# A minibinder against a Diphyllobothriidae fatty-acid binding protein

The surface covered by this binder takes in a short helix with exposed hydrophobic side chains, a lysine-bearing turn and a neighbouring stretch of strands. It belongs to a cytosolic fatty-acid binding proteins domain-containing protein from Diphyllobothriidae.

Target sequence: MDAFVGSWKLENSVGYEDYLARIGVGLITRKALNGVKPTLTISLLGEKYVMKEESKIKSTVTVFEMGVPFDELTPAGQPVKSVITLEGLEMKQVQTGPLKKIEITRVVDGANLKTVIRVDEITCQRTYMRLM

The starting minibinder had 65 residues, arranged as two helices joined by a loop.

Starting sequence: DEEKKEKRKFLILLLAESTIEFRNDYRYLKKALKNGWISEAFAKQKIKDFPEFIKRLIKLIKKLQ

This is the structural model for those sequences.
């Protein structure tokens, strides 16, 4: 729980363009998104988590409580219902839209935050390094 | 130089693609509202976010003149 709080810089990404294509992100946009290394900042204010992801081309903020459904947009700009829970050492997120279900797991392993995104048969792995 | 020209050209293409994609996103937001997937407040906020994204892209393009 406290292990996730901090600032994290993207270090490595595998399969991100394939994931973006599967969910409907256009060619130019997915090249742009795959070409940046954003900073992810996770903070906790009472019961609410604040996840802020920033790069020179895009900035997003997500505010949520564990187990409480909320609205957000996929990178393709499509609305989904999202739920994030802690299950052991894993932060698990399920995004549900009309056509697809996307599963995201996050685990802190030493100085790394490891994110796995699953949709259909596609798996994307993104590894962040702790900044603080 | 040539690196700046190519980067600027890429950002202009990104701006063009993002504008087209927003039109499709707007259509989808209306459908999601009708089906009860999202609130009206959420949809209004997302429509407001697009101009800010475009402003950011234009600023980046201008820096590469």
């Amino acid at each position: 729980m406290d292990a996730f709080v901090g600032s994290w810089k993207l270090e490595n990404s595998v399969g991100y363009e394939d994931y973006l294509a599967r969910i409907g992100v256009g060619l130019i946009t997915r090249k742009a998104l795959n070409g940046v290394k954003p900073t992810l900042t996770i903070s906790l204010l009472g019961e609410k988590y604040v996840m802020k992801e920033e790069s020179k081309i895009k900035s997003t903020v997500t505010v949520f409580e564990m187990g409480v459904p909320f609205d957000e947009l996929t990178p393709a700009g499509q609305p989904v219902k999202s739920v994030i829970t802690l299950e052991g050492l894993e932060m698990k997120q399920v995004q549900t839209g009309p056509l697809k279900k996307i599963e995201i797991t996050r685990v802190v392993d030493g100085a790394n935050l490891k994110t796995v995104i699953r949709v259909d048969e596609i798996t994307c792995q993104r590894t962040y390094m702790r900044l603080m | 130089d040539e690196e700046k020209k190519e980067k600027r050209k890429f950002l202009i293409l990104l701006l063009a693609e993002s504008t087209i994609e927003f039109r499709n996103d707007y259509r989808y937001l209306k459908k999601a509202l009708k089906n009860g997937w999202i609130s009206e407040a959420f949809a209004k906020q997302k429509i407001k976010d697009f101009p800010e994204f475009i402003k950011r892209l234009i600023k980046l393009i201008k820096k590469l003149q």

Binder helix 1 crossed target residues G26 to A32 and continued toward G77 and P79. The connecting loop met target K81, and helix 2 ran from target D71 and L73 to the turn at K56 and I57. Each step made one or more replacements in the best design so far. All structures and outcomes here were computed, with every verdict coming from a prediction and none from an experiment.

## The connecting loop and the target's helix

The first step, S39N, left the predicted affinity about the same. Binder S39 had only grazed target D71, whereas N39 hydrogen-bonded to it through its backbone. Meanwhile, the backbone bond from binder W37 to target K81 disappeared, so the two changes may have cancelled. Serine stayed.

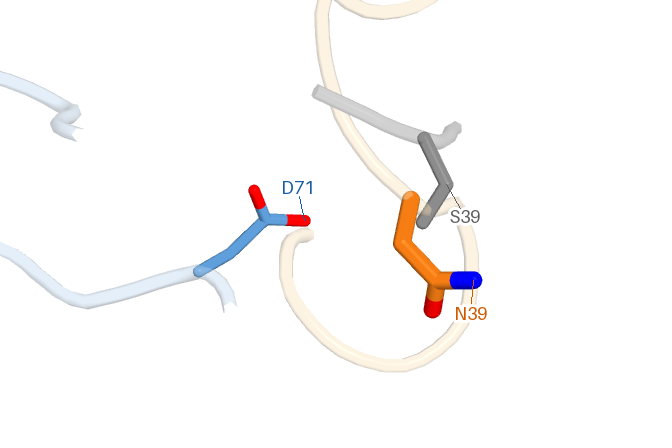
S39N beside target D71, with the old side chain in gray, the new one in orange and target residues in blue. In every panel, a dashed line is a polar contact in that particular model; the text follows the consensus of the predictions, so the two can differ.

With L13R in place, the target was predicted to be engaged less well. Binder L13, on helix 1, had made only light contact with target I28, yet the arginine variant could not be placed with confidence. A charged group may be unwelcome beside that hydrophobic side chain.

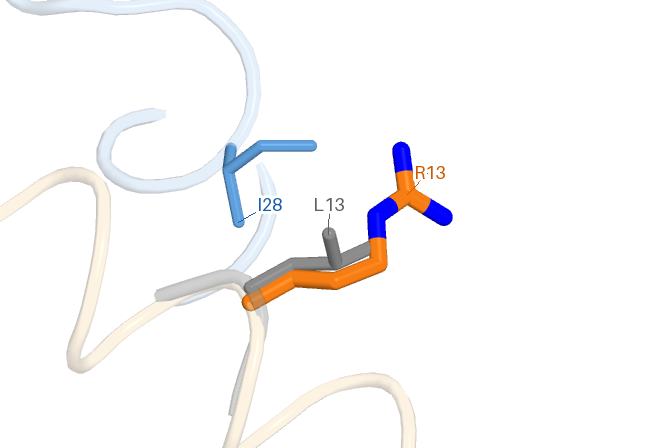
L13R next to target I28.

L14V gave a binder expected to be looser than the starting design. Binder L14 had rested against I28, T29 and A32 of the target's helix, and with valine no reliable binding mode emerged. Valine is shorter and less suited to a helix, so either reach or local structure could have suffered.

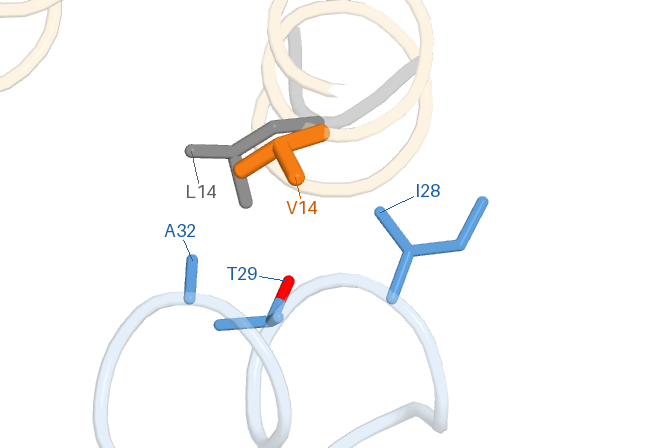
L14V with target I28, T29 and A32.

Once L14Q/E17Y/L60T was introduced, modelled binding weakened, and the binder's position became uncertain. Besides making binder position 14 polar, this step removed E17, which had hydrogen-bonded to target T29 and the backbone of I28 and T29. It also shortened binder L60, which had lain against target K56. The loss cannot be assigned to any one replacement.

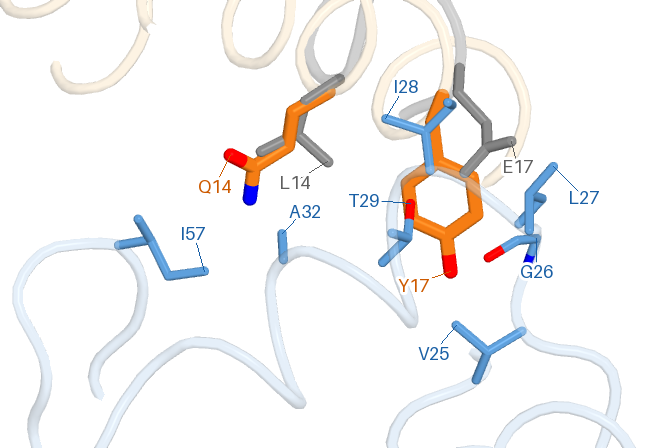
E17Y and L14Q, overlaid on the earlier design's pose, near target G26, I28, T29 and A32.

Predicted affinity improved with W37H, which was carried forward. The binder's loop kept its backbone bond to target K81, while binder Y28 and I38 lost their packing against target P79. A smaller, more polar ring might sit more comfortably here, but the contacts do not explain the gain.

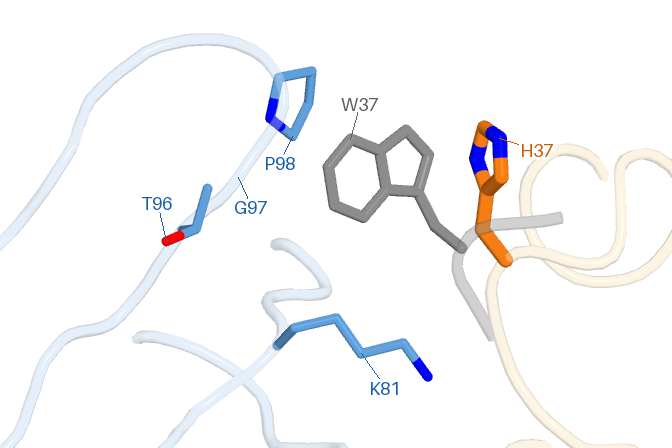
W37H with target K81, T96, G97 and P98.

## The turn around target I57, and the binder's N-terminal end

With R56E in helix 2, computed engagement of the target was far worse. Binder R56 had leaned on target I57, and the glutamate variant found no dependable placement. An acid might seem a natural partner for target K56 and K58, so simple charge matching would have misled us here.

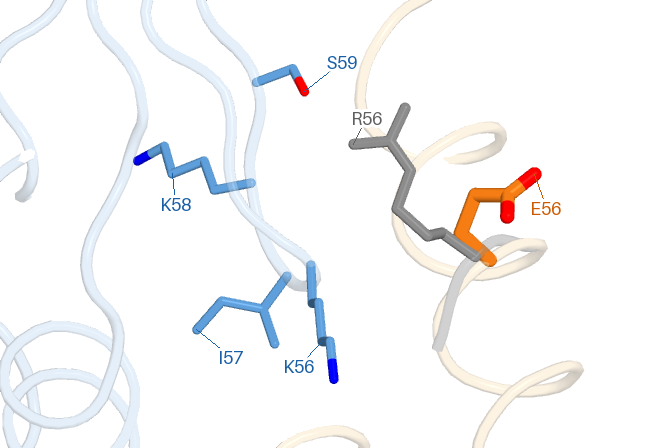
R56E beside target K56, I57, K58 and S59.

R56V was predicted to bind more loosely than the best design so far. Where arginine had packed against target I57, valine merely brushed K56 and I57. Both replacements suggest that this position benefits from arginine's long reach, although length alone would not explain why glutamate fared so badly.

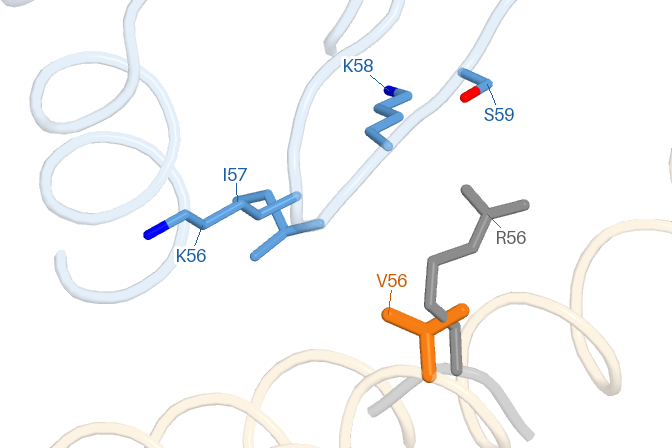
R56V beside target K56, I57, K58 and S59.

Once D1N was introduced, the modelled binder was neither tighter nor weaker. The binder's first residue had no lasting contact with the target in either form. Binder L57 picked up packing against target I57 to no evident benefit, and D1 was retained.

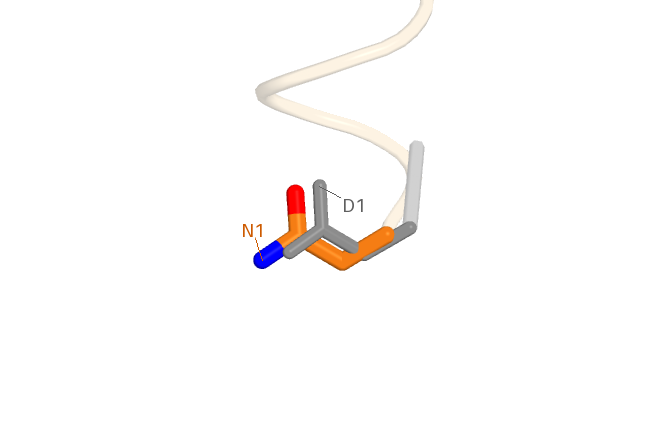
D1N, with no target residue near enough to be drawn.

Predicted affinity fell with L13N. In the best design so far, binder L13 sat against target I28, and the asparagine variant had no well-defined position on the target. A charged and a neutral polar residue had now both done worse here, suggesting a need for hydrophobic cover over target I28.

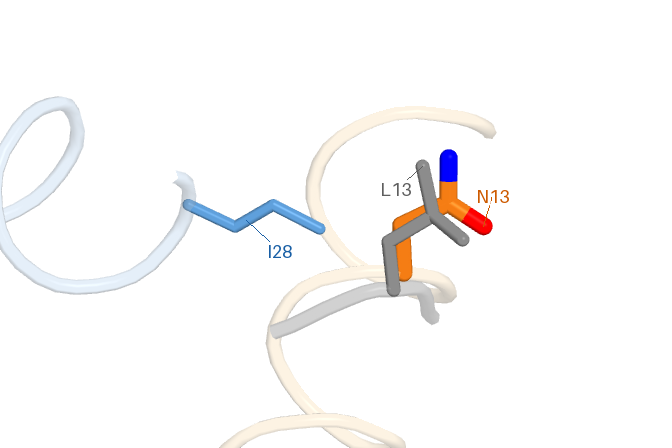
L13N next to target I28.

With F53Y in place, the target was predicted to be engaged far better, and this replacement joined W37H. Binder F53, on helix 2, had scarcely reached target I57, whereas tyrosine packed against target K58. Its hydroxyl may suit the polar surroundings of a lysine while the ring meets the aliphatic stem, though no hydrogen bond from it was seen at this step.

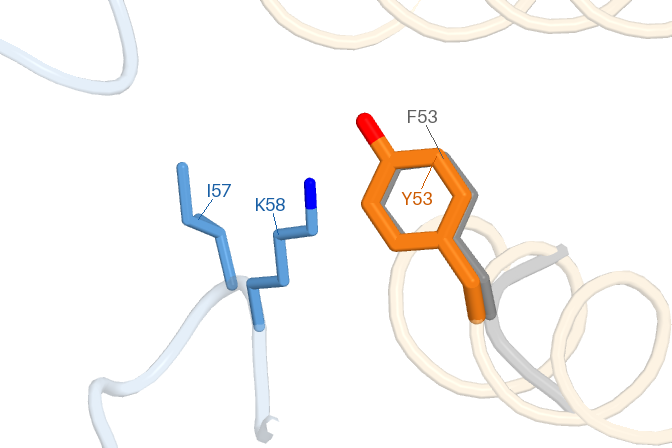
F53Y with target I57 and K58.

## The start of the target's helix and the strands around G77

E17Q/F42Y/R56E gave a binder expected to be far looser, with no trustworthy arrangement on the target. Binder E17 had bonded to the backbone of target L27, I28 and T29, at the start of a helix, where free amide groups favour a carboxylate. Binder F42 had covered target D71, E72 and L73. Binder R56 had by then been bonding to the backbone of target S55 and lying along I57 and K58. Since R56E alone had been very damaging, this step says little about the other two replacements.

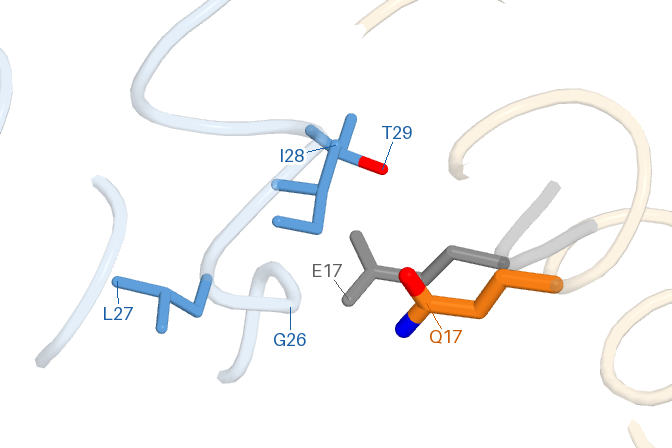
E17Q, overlaid on the earlier design's pose, with target G26, L27, I28 and T29.

Once D25N was introduced in helix 1, predicted binding tightened, and the replacement was kept. Asparagine preserved the packing against target G77 and added a hydrogen bond to the backbone of target A76. An amide can donate to a backbone carbonyl where a carboxylate cannot, which plausibly accounts for the gain.

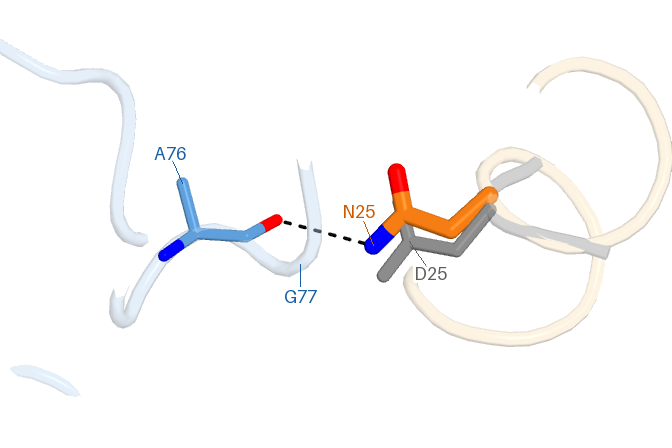
D25N with target A76 and G77.

Computed affinity was essentially unaltered by H37F. Phenylalanine kept the loop's backbone bond to target K81 and added packing across target P79, V80 and K81, while binder L57 lost its contact with target I57. The extra packing brought no net advantage, so histidine stayed.

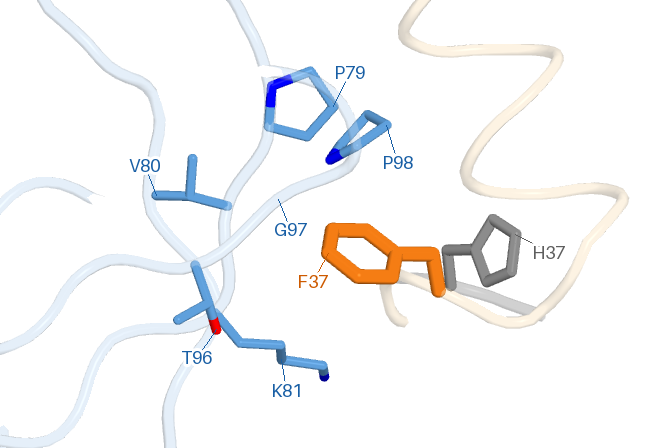
H37F near target P79, V80, K81 and T96.

With K46A in helix 2, the target was predicted to be held about as well as before. Lysine had lain against target L73, which alanine hardly reached. Binder N25 gained a bond to the backbone of target G77, while binder E21 lost its bond to target T29 and binder L57 slipped off target I57. The lysine's packing therefore looked dispensable, but the replacement was not adopted.

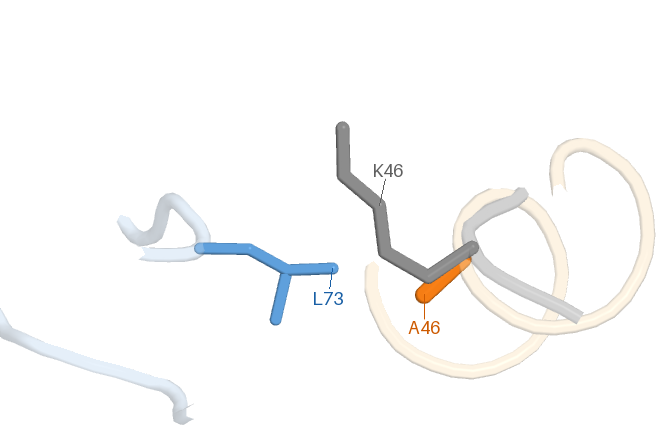
K46A beside target L73.

## Along binder helix 1 and into the loop

L14F was predicted to bind far more loosely. Phenylalanine retained leucine's contacts with target I28, T29 and A32, and also reached target I57. Elsewhere, binder L29 met target P79, binder Y53 bonded to the backbone of target I57, and binder R56 traded its packing on that residue for a bond to target S59. These mostly added contacts do not explain the loss. The larger ring may have crowded a site that fits leucine, where the smaller valine had also done worse.

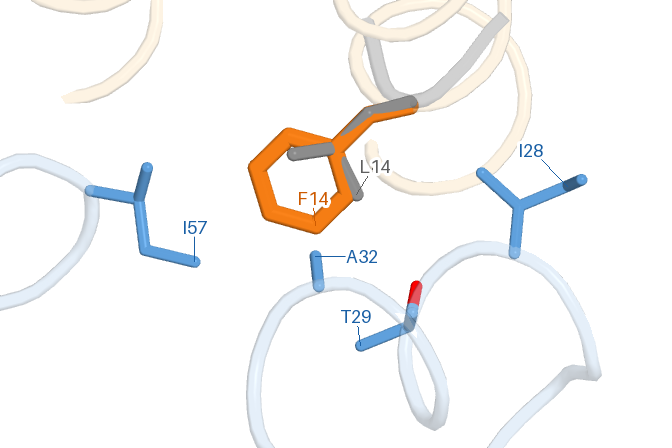
L14F among target I28, T29, A32 and I57.

Once N24R/Y28R/H37F was introduced, the modelled binder became tighter, and all three replacements were kept. Binder N24 had lacked a steady partner, but R24 bonded to the backbone of target G24 and A76. Binder Y28 had skimmed target P79, whereas R28 bonded to the backbone of target A76 and both packed against and bonded to Q78. Binder F37 again covered target P79, V80 and K81, keeping its backbone bond. Because H37F alone had been neutral, one or both arginines probably contributed, perhaps in concert with the phenylalanine.

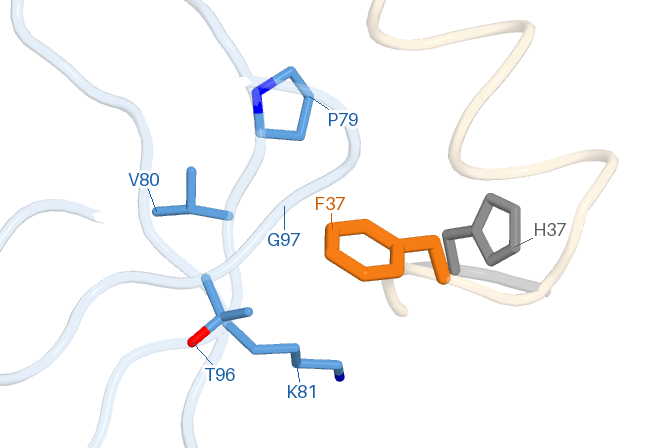
H37F with target P79, V80, K81, T96 and G97.

## The whole interface

The best design overall carried N24R/D25N/Y28R/W37F/F53Y. It had a confidently modelled interface and was predicted to bind far better than the start.

Final sequence: DEEKKEKRKFLILLLAESTIEFRRNYRRLKKALKNGFISEAFAKQKIKDFPEYIKRLIKLIKKLQ

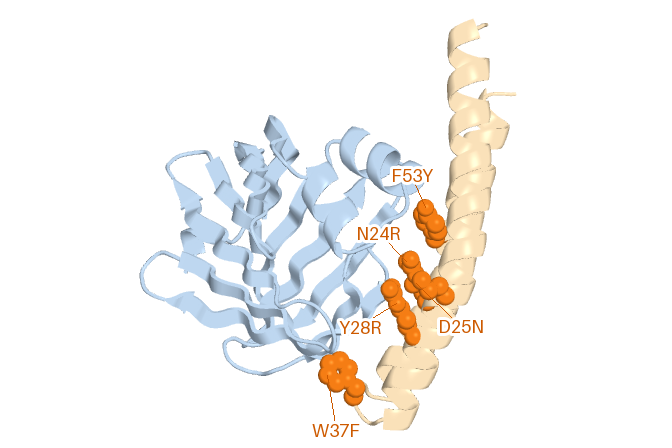
The final complex, with the target in pale blue, the binder in pale orange and the side chains that differ from the start as orange spheres.

At the target's helix, the predictions favour leucines at binder positions 13 and 14, covering target I28. Binder F10 extended that patch, and binder E17 and E21 bonded to the start of the helix, although none of these three was varied alone.

At the turn around target I57 and K58, they favour arginine at binder position 56 and tyrosine at 53, even though the tyrosine's contact was not evident in the final complex. Near target A76, they favour hydrogen-bond donors: asparagine at binder position 25 and, on joint evidence only, arginines at 24 and 28. Binder F37 and F42 covered the strands, with histidine doing as well at 37 when compared directly.

Binder positions 1, 39 and 46 tolerated the replacements tried. The predictions argue against polar residues at binder position 13, valine or a bulky ring at 14, and a short or acidic side chain at 56.